Reading mutations in a minibinder against an Orchidvirus protein

The target is an exonuclease domain-containing protein from Orchidvirus.

Target sequence, possibly one domain of the protein: MPNYALAVDIETTGLNPIENVVLEVGMIIFDRDTFEEVSDFSAVVVNDVVIEHLNYLEQTAAWIKANWAEAQGKNMDQHIVWDMHVASGLAAHIRSWHEQGYRKDLAQIEQEAIALLKDYNIGKGKQSSPAVGSSVHFDRKFIDLKMPELSTGCFHYRNVDISTVKTLASWWVPEATVKRDEEITPKKSHRVLDDCRDSLAELRFYKDVFFDADFIMGGW

Starting binder sequence: MDELDRAIESVEMYLAFSKDDFDDEAILEFLDEARDGGEITAEDVNDLIRTLIEGGSFQEWLEAFDSR

The two are predicted to dock like this:
Amino acid sequence: MPNYALAVDIETTGLNPIENVVLEVGMIIFDRDTFEEVSDFSAVVVNDVVIEHLNYLEQTAAWIKANWAEAQGKNMDQHIVWDMHVASGLAAHIRSWHEQGYRKDLAQIEQEAIALLKDYNIGKGKQSSPAVGSSVHFDRKFIDLKMPELSTGCFHYRNVDISTVKTLASWWVPEATVKRDEEITPKKSHRVLDDCRDSLAELRFYKDVFFDADFIMGGW
Amino acid sequence: MDELDRAIESVEMYLAFSKDDFDDEAILEFLDEARDGGEITAEDVNDLIRTLIEGGSFQEWLEAFDSR
């Protein structure tokens, strides 16, 4: 039986999945014992709706920056979201492909992701994987609402949220967080596969420090 | 809420949205202490958030900030 699990990350236009759209989807199929990546998937959503959301973000960010004093108190998140997608290159990528006539809807991306996961025997029931990621409840809200066939067909209802382990480490073993910071330099590119890999490097560190099976079985 | 407090809220928003910054507790603790000590301006905090958005290191930013 394969030891595979599924790391996920998405990029969006904001936090609320009802008001916002998915811009990029990333997944890594990895061995949960060795952390070997056996496959990855990434796709960018390119359509008129996404362009309208990006235009709104750009206009709102420009207004916030030109009217900083008046902007205080409301809509500050929109300039942060816009600036992140500029810095990562995602906004430019989407606009360039759209101008060249490329189109890819989220429904198509969902079906491509499901097809890949079936090749690795990730599906319903015992073949399902928890969503592995940092603050992954955020990603699940979008996945559950926007990609329901992927959600019910491939994901277990549980999550493996690396941010929970981070929080517990800070409570119970703060010296481990110092060692983590010395050993890991995240890329922090705000692109889905890089962000998945940052999360997996952190998870691997926690596995090695907190979940050593040889220590547990040997110290009885 | 003044301009500095709003800038700090923007960092909190960035940390929640980015989800991948495991420096988050160190950043928030630094900001609270620097604010209480009167050692930081809204301009400094906005420079920090710009650094983080661009993928930069909090620890390197902090070293530069402390050396001023």

All structures and binding outcomes here are computed predictions, not measurements.

What happens when Phe22Ile puts a branched aliphatic side chain in the loop after the binder's first helix?

Prediction: The variant is predicted to bind more tightly than the start. Like the phenylalanine, Ile22 rests against target Arg180, Ile184, Pro186 and Glu202, but it leaves Asp181 and adds a backbone hydrogen bond to Lys166. Binder Asp24 gains a salt bridge to that lysine, and binder Asp23 no longer sits near the like charge of target Asp181. The smaller side chain may let the loop settle more comfortably. This variant becomes the current lead.

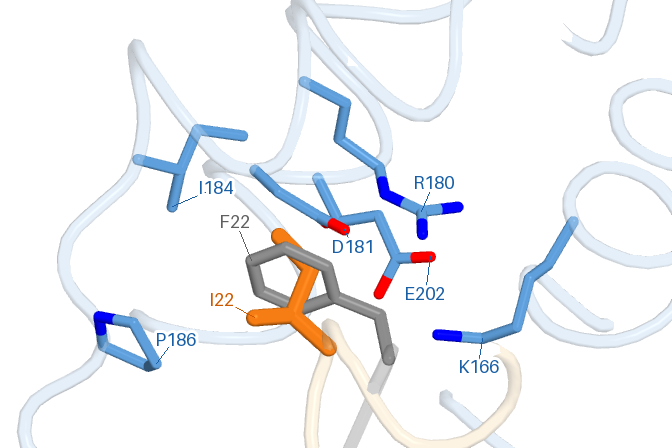
Phe22Ile beside target Lys166, Arg180, Ile184 and Pro186, with the old side chain gray, the new one orange and target residues blue. Throughout, dashed lines are the polar contacts of just the one model drawn; the description keeps to bonds found in a majority of the models.

How does Asp24Pro, in the binder's second helix, compare with the current lead?

Prediction: Predicted binding is far weaker. Proline cannot reproduce the aspartate's salt bridge to target Lys166, and it may also strain the local backbone. The variant has no reliable modelled placement, so both explanations are inferences. Asp24 stays.

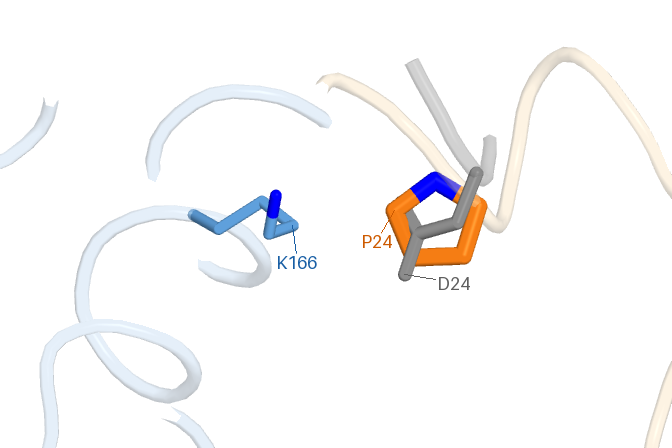
Asp24Pro overlaid on the earlier design's pose, near target Lys166.

Suppose the binder takes two polar amides, Phe17Gln in the first helix and Ile22Asn in the loop. What follows?

Prediction: The pair is strongly disfavored by the calculation. In the current lead, Phe17 lies against target Gly14, Leu15, Val81, Met84 and His85, while Ile22 covers the patch around target Ile184 and Pro186. Amides probably suit these largely nonpolar surfaces poorly, but the new complex is too uncertain to inspect, and neither mutation can be blamed alone. Both are dropped.

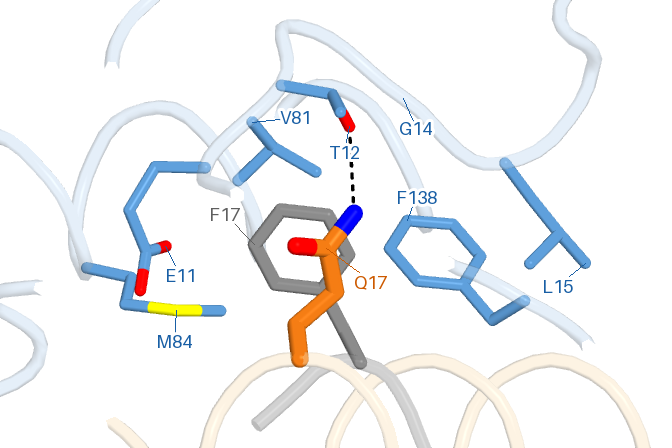
Phe17Gln with target Gly14, Leu15, Val81 and Met84.

What about two new aromatic rings, Glu3Phe in the binder's first helix and Lys19Phe in its loop?

Prediction: Predicted affinity falls. Glu3 has no lasting partner, whereas Phe3 reaches target Ala69 and Gln72. Lys19, however, forms salt bridges with target Asp9 and Asp139 and a hydrogen bond to the backbone of Ile10, while Phe19 merely touches target Ser134. The lost charge pairing plausibly outweighs the added packing, although this variant cannot separate the two. Neither mutation is kept.

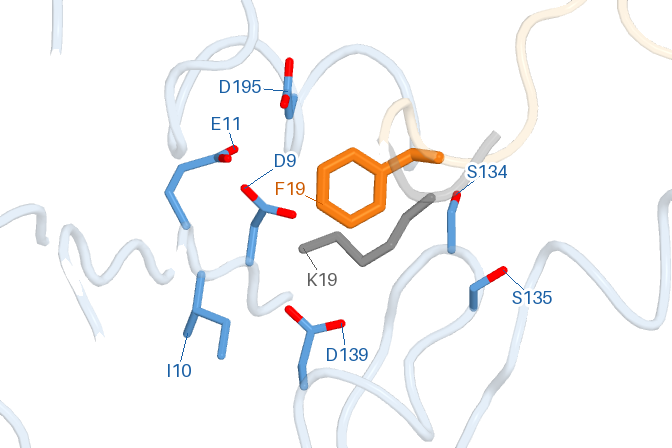
Lys19Phe with target Asp9, Ile10, Ser134 and Asp139.

How does the binder fare with Met13Phe in its first helix and Glu25Asp in its second?

Prediction: Predicted binding is much stronger. Met13 contacts only Asp77 of the target, but Phe13 also reaches Leu15, Ile80 and Val81. The shorter Asp25 gives up a hydrogen bond to target Ser170 and a salt bridge to Arg180, and only grazes the surface. Binder Tyr14 also loses contact with target Met84. A ring filling a hydrophobic patch is the likeliest source of the gain, though the mutations are not tested apart. Both enter the current lead.

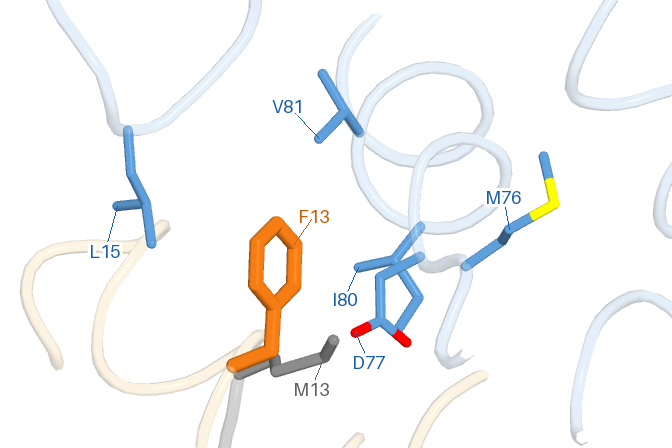
Met13Phe with target Leu15, Asp77, Ile80 and Val81.

Lys19Met keeps a long, flexible side chain in the binder's loop but makes it neutral. What is the effect?

Prediction: This mutation is predicted to diminish binding greatly. Met19 still lies against target Ser135 and Phe138, but the salt bridges to Asp9 and Asp139 and the hydrogen bond to Ile10 vanish. A new hydrogen bond from binder Asp21 to target Ser163 does not compensate. Since much of the packing survives, the positive charge appears to be what this acidic site needs. Lys19 is retained.

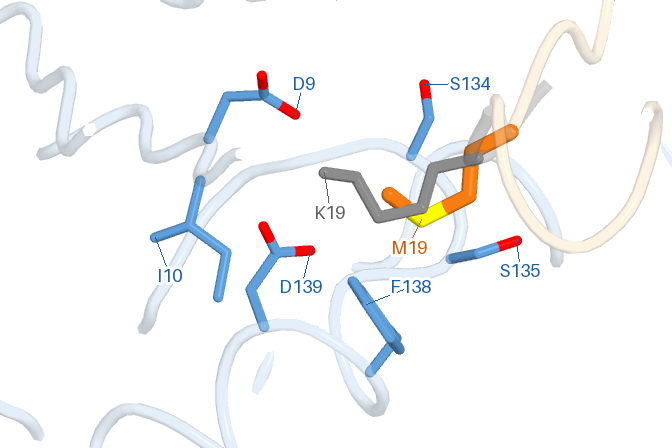
Lys19Met with target Asp9, Ser135, Phe138 and Asp139.

What does Phe17Asp do in the binder's first helix?

Prediction: The variant is predicted to bind far more weakly. The calculation finds no dependable bound arrangement, so the new contacts are unknown. Removing the ring from target Leu15, Val81 and Met84 presumably costs hydrophobic burial, and a carboxylate would have to shed water to sit there. The current lead keeps Phe17.

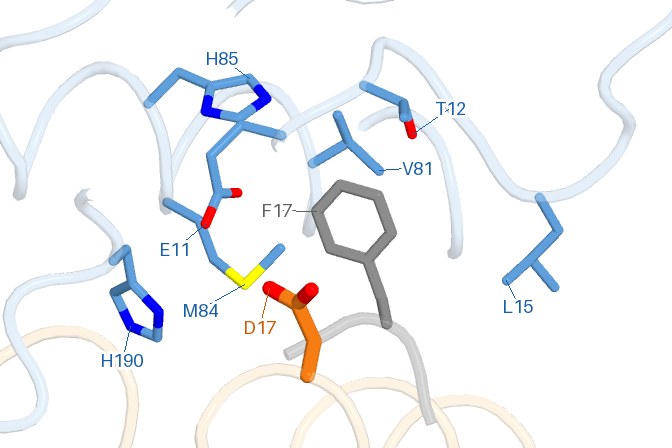
Phe17Asp with target Leu15, Val81, Met84 and His85.

Where does the binder stand with Phe13Lys in the first helix and Asp24Asn in the second?

Prediction: Predicted affinity falls sharply. Lys13 hydrogen-bonds to the backbone of target Met76 and still touches Ile80, but loses the ring's contacts with Leu15, Asp77 and Val81. Neutral Asn24 loses the salt bridge to target Lys166. Either loss could contribute, and new contacts from binder Tyr14 and Asp20 do not offset them. Both mutations are set aside.

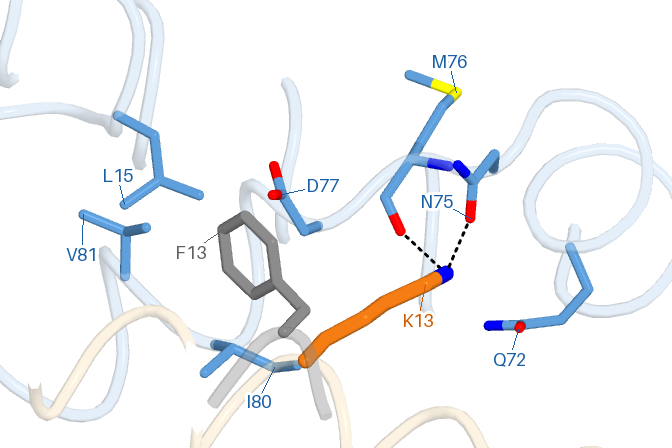
Phe13Lys with target Leu15, Met76, Asp77, Ile80 and Val81.

Near the beginning of the binder's first helix, what comes of Arg6Val?

Prediction: The calculation disfavors it. In the current lead, Arg6 hydrogen-bonds to target Gln72, Asn75 and the backbone of Met76, and pairs with Asp77. Valine keeps only some packing against Gln72, so the lost polar interactions are a reasonable explanation. Arg6 remains.

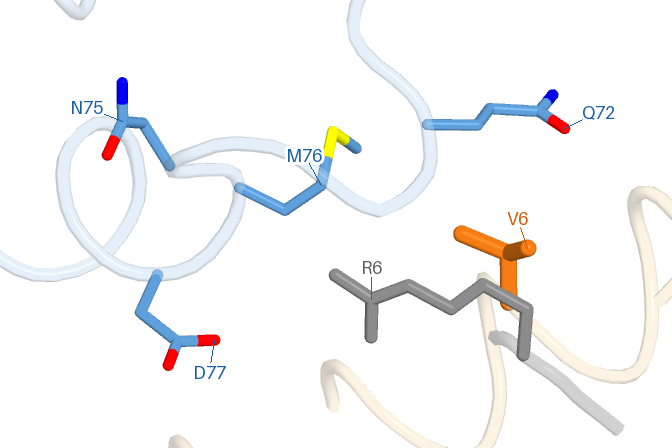
Arg6Val with target Gln72, Asn75, Met76 and Asp77.

Phe13Val exchanges one hydrophobic residue for another in the binder's first helix. Which way does the result go?

Prediction: Modelled binding is much weaker. Val13 touches target Asp77 and Ile80 but no longer reaches Leu15 or Val81, and binder Asp24 loses its salt bridge to target Lys166. Taken with methionine and lysine, valine suggests that this position needs a broad nonpolar surface to span the patch. Phe13 is kept.

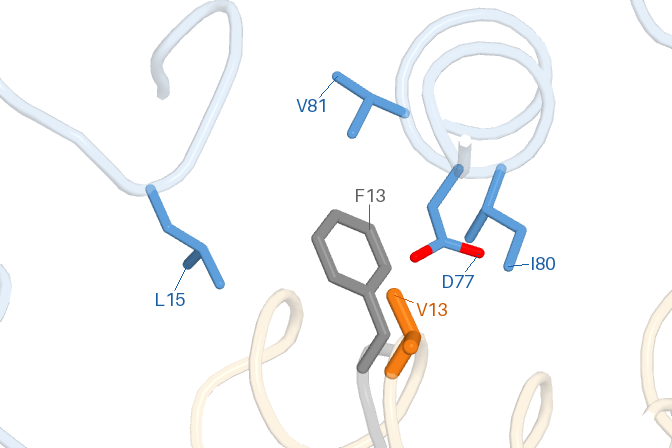
Phe13Val with target Leu15, Asp77, Ile80 and Val81.

What if Ile53Phe places a ring on the binder's third helix?

Prediction: A large fall in affinity is predicted. Ile53 sits against target Ile80, Asp83 and Met84, whereas Phe53 loses Met84 and gains no new partner. The ring may fit this target helix less well than a compact branched chain, though that modest contact change hardly explains so large an effect. Ile53 stays.

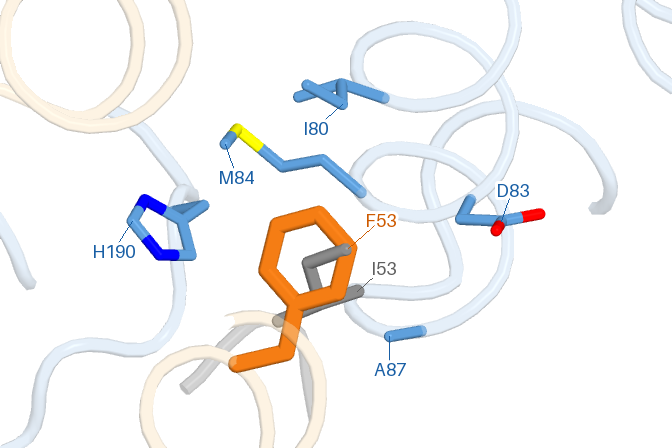
Ile53Phe with target Ile80, Asp83 and Met84.

Back in the binder's first helix, how does Arg6Pro perform?

Prediction: It is predicted to bind more weakly than the current lead. Like valine, proline touches target Gln72 but offers none of arginine's hydrogen bonds or its salt bridge to Asp77. Proline can also disturb a helix, although the similar result with valine points to the missing polar contacts. The mutation is not adopted.

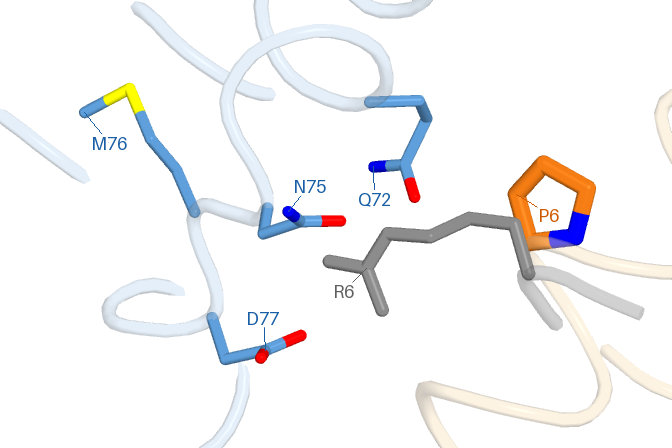
Arg6Pro with target Gln72, Asn75, Met76 and Asp77.

And what does Arg6His do at the same binder position?

Prediction: Predicted binding is about unchanged. His6 loses target Asn75, Met76 and Asp77, yet keeps both packing against Gln72 and a hydrogen bond to its backbone. That bond, absent with valine and proline, may be enough. Shifts in the binder's loop complicate the reading: Asp21 trades target Lys166 for Ser163 and Glu202, and Ile22 leaves target Pro186. With no clear gain, the current lead retains Arg6.

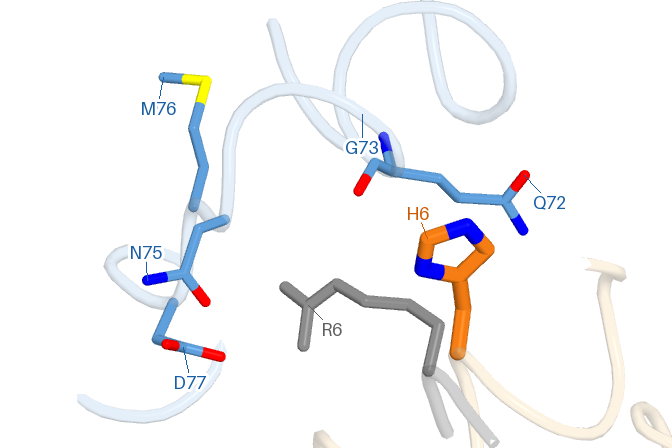
Arg6His with target Gln72, Asn75, Met76 and Asp77.

How does the binder's loop respond to Ile22Glu?

Prediction: This variant is heavily disfavored by the calculation. Glu22 gives up isoleucine's packing against target Arg180, Ile184 and Pro186 and brings a negative charge close to Asp181. Binder Asp21 and Asp24 also lose their bonds to target Lys166. Repulsion and lost nonpolar contact probably unsettle this stretch of the binder. Ile22 is retained.

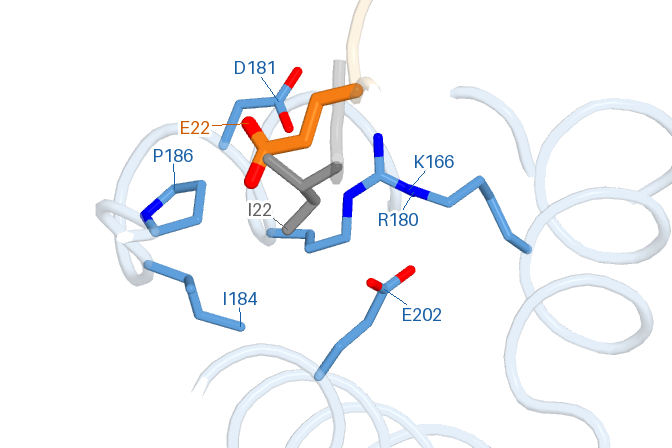
Ile22Glu with target Lys166, Arg180, Asp181, Ile184 and Pro186.

One position earlier in the binder's loop, what is the result of Asp21Thr?

Prediction: Predicted affinity rises. Thr21 keeps the backbone hydrogen bond to target Lys166 but loses a salt bridge to Lys188. Binder Tyr14 regains target Met84, while binder Asp20 presses against target Asp195 and nears the like charge of Asp9. These mixed changes do not readily explain the gain, though an acidic loop facing several target acids may benefit from carrying less negative charge. Thr21 joins the current lead.

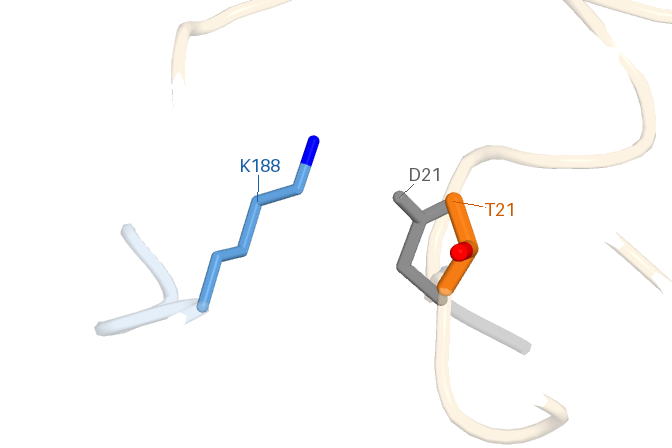
Asp21Thr with target Lys188.

What does Asp24Asn do by itself in the binder's second helix?

Prediction: It is predicted to diminish binding. Asp24 rests against target Lys166 and forms a salt bridge with it, whereas Asn24 has no persistent contact. Binder Asp20 shifts from target Asp9 and Asp195 toward Ser163 and Lys166 without making up the difference. Because asparagine is close to aspartate in size, the charge is probably what matters. Asp24 stays.

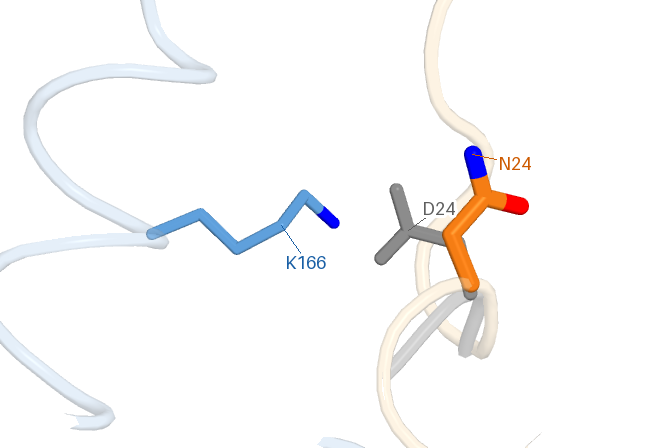
Asp24Asn with target Lys166.

How does Phe17Leu, an aromatic-to-aliphatic swap in the binder's first helix, compare?

Prediction: Computed binding is weaker. Leu17 touches the same target residues as the ring, Gly14, Leu15, Val81 and Met84, and binder Ala16 and Lys19 even add contacts, so the contacts alone do not explain the result. Leucine may fill the space less completely. Its penalty is milder than aspartate's, consistent with a site that prefers a large hydrophobic group. Phe17 is kept.

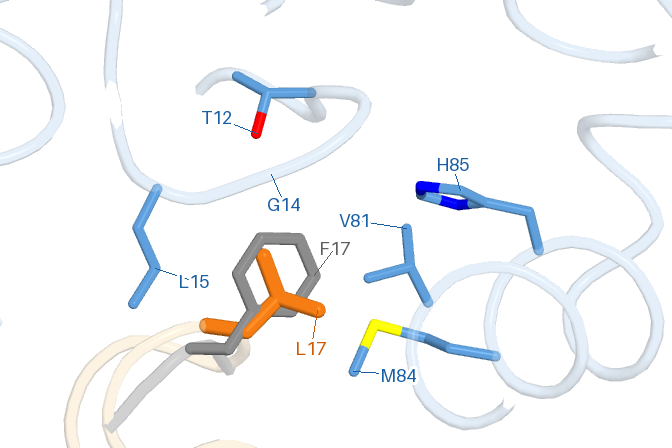
Phe17Leu with target Gly14, Leu15, Val81 and Met84.

The best design of the series carries Met13Phe, Asp21Thr, Phe22Ile and Glu25Asp. It is predicted to bind much more tightly than the start, and its interface is modelled with confidence.

Final binder sequence: MDELDRAIESVEFYLAFSKDTIDDDAILEFLDEARDGGEITAEDVNDLIRTLIEGGSFQEWLEAFDSR

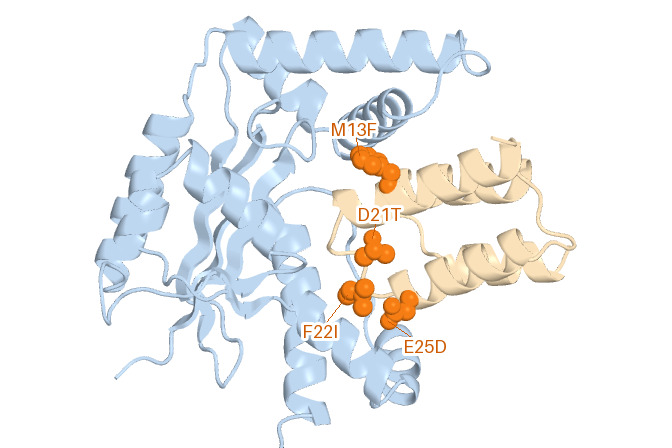
The whole final complex, with the target pale blue, the binder pale orange and the side chains that differ from the start as orange spheres.

Against this target, the predictions favor large hydrophobic side chains on the binder's first helix, with phenylalanine at positions 13 and 17 covering target Leu15, Ile80, Val81 and Met84. Binder Tyr14 and Ile49 share that surface but are not varied. At binder positions 22 and 53, branched isoleucine is favored over phenylalanine, so extra bulk is not a general answer.

The predictions also favor matched charges: binder Lys19 with target Asp9 and Asp139, and binder Asp24 with target Lys166. Neutral threonine is preferred to aspartate at binder position 21. Position 6 appears to want a hydrogen-bonding side chain such as arginine or histidine, though its partners vary, and in the final model Arg6 meets target Trp68 and Met76. The binder changes to avoid, by these calculations, are smaller or polar residues at 13 and 17, an acid at 22, loss of charge at 19 or 24, valine at 6, and proline at 6 or 24.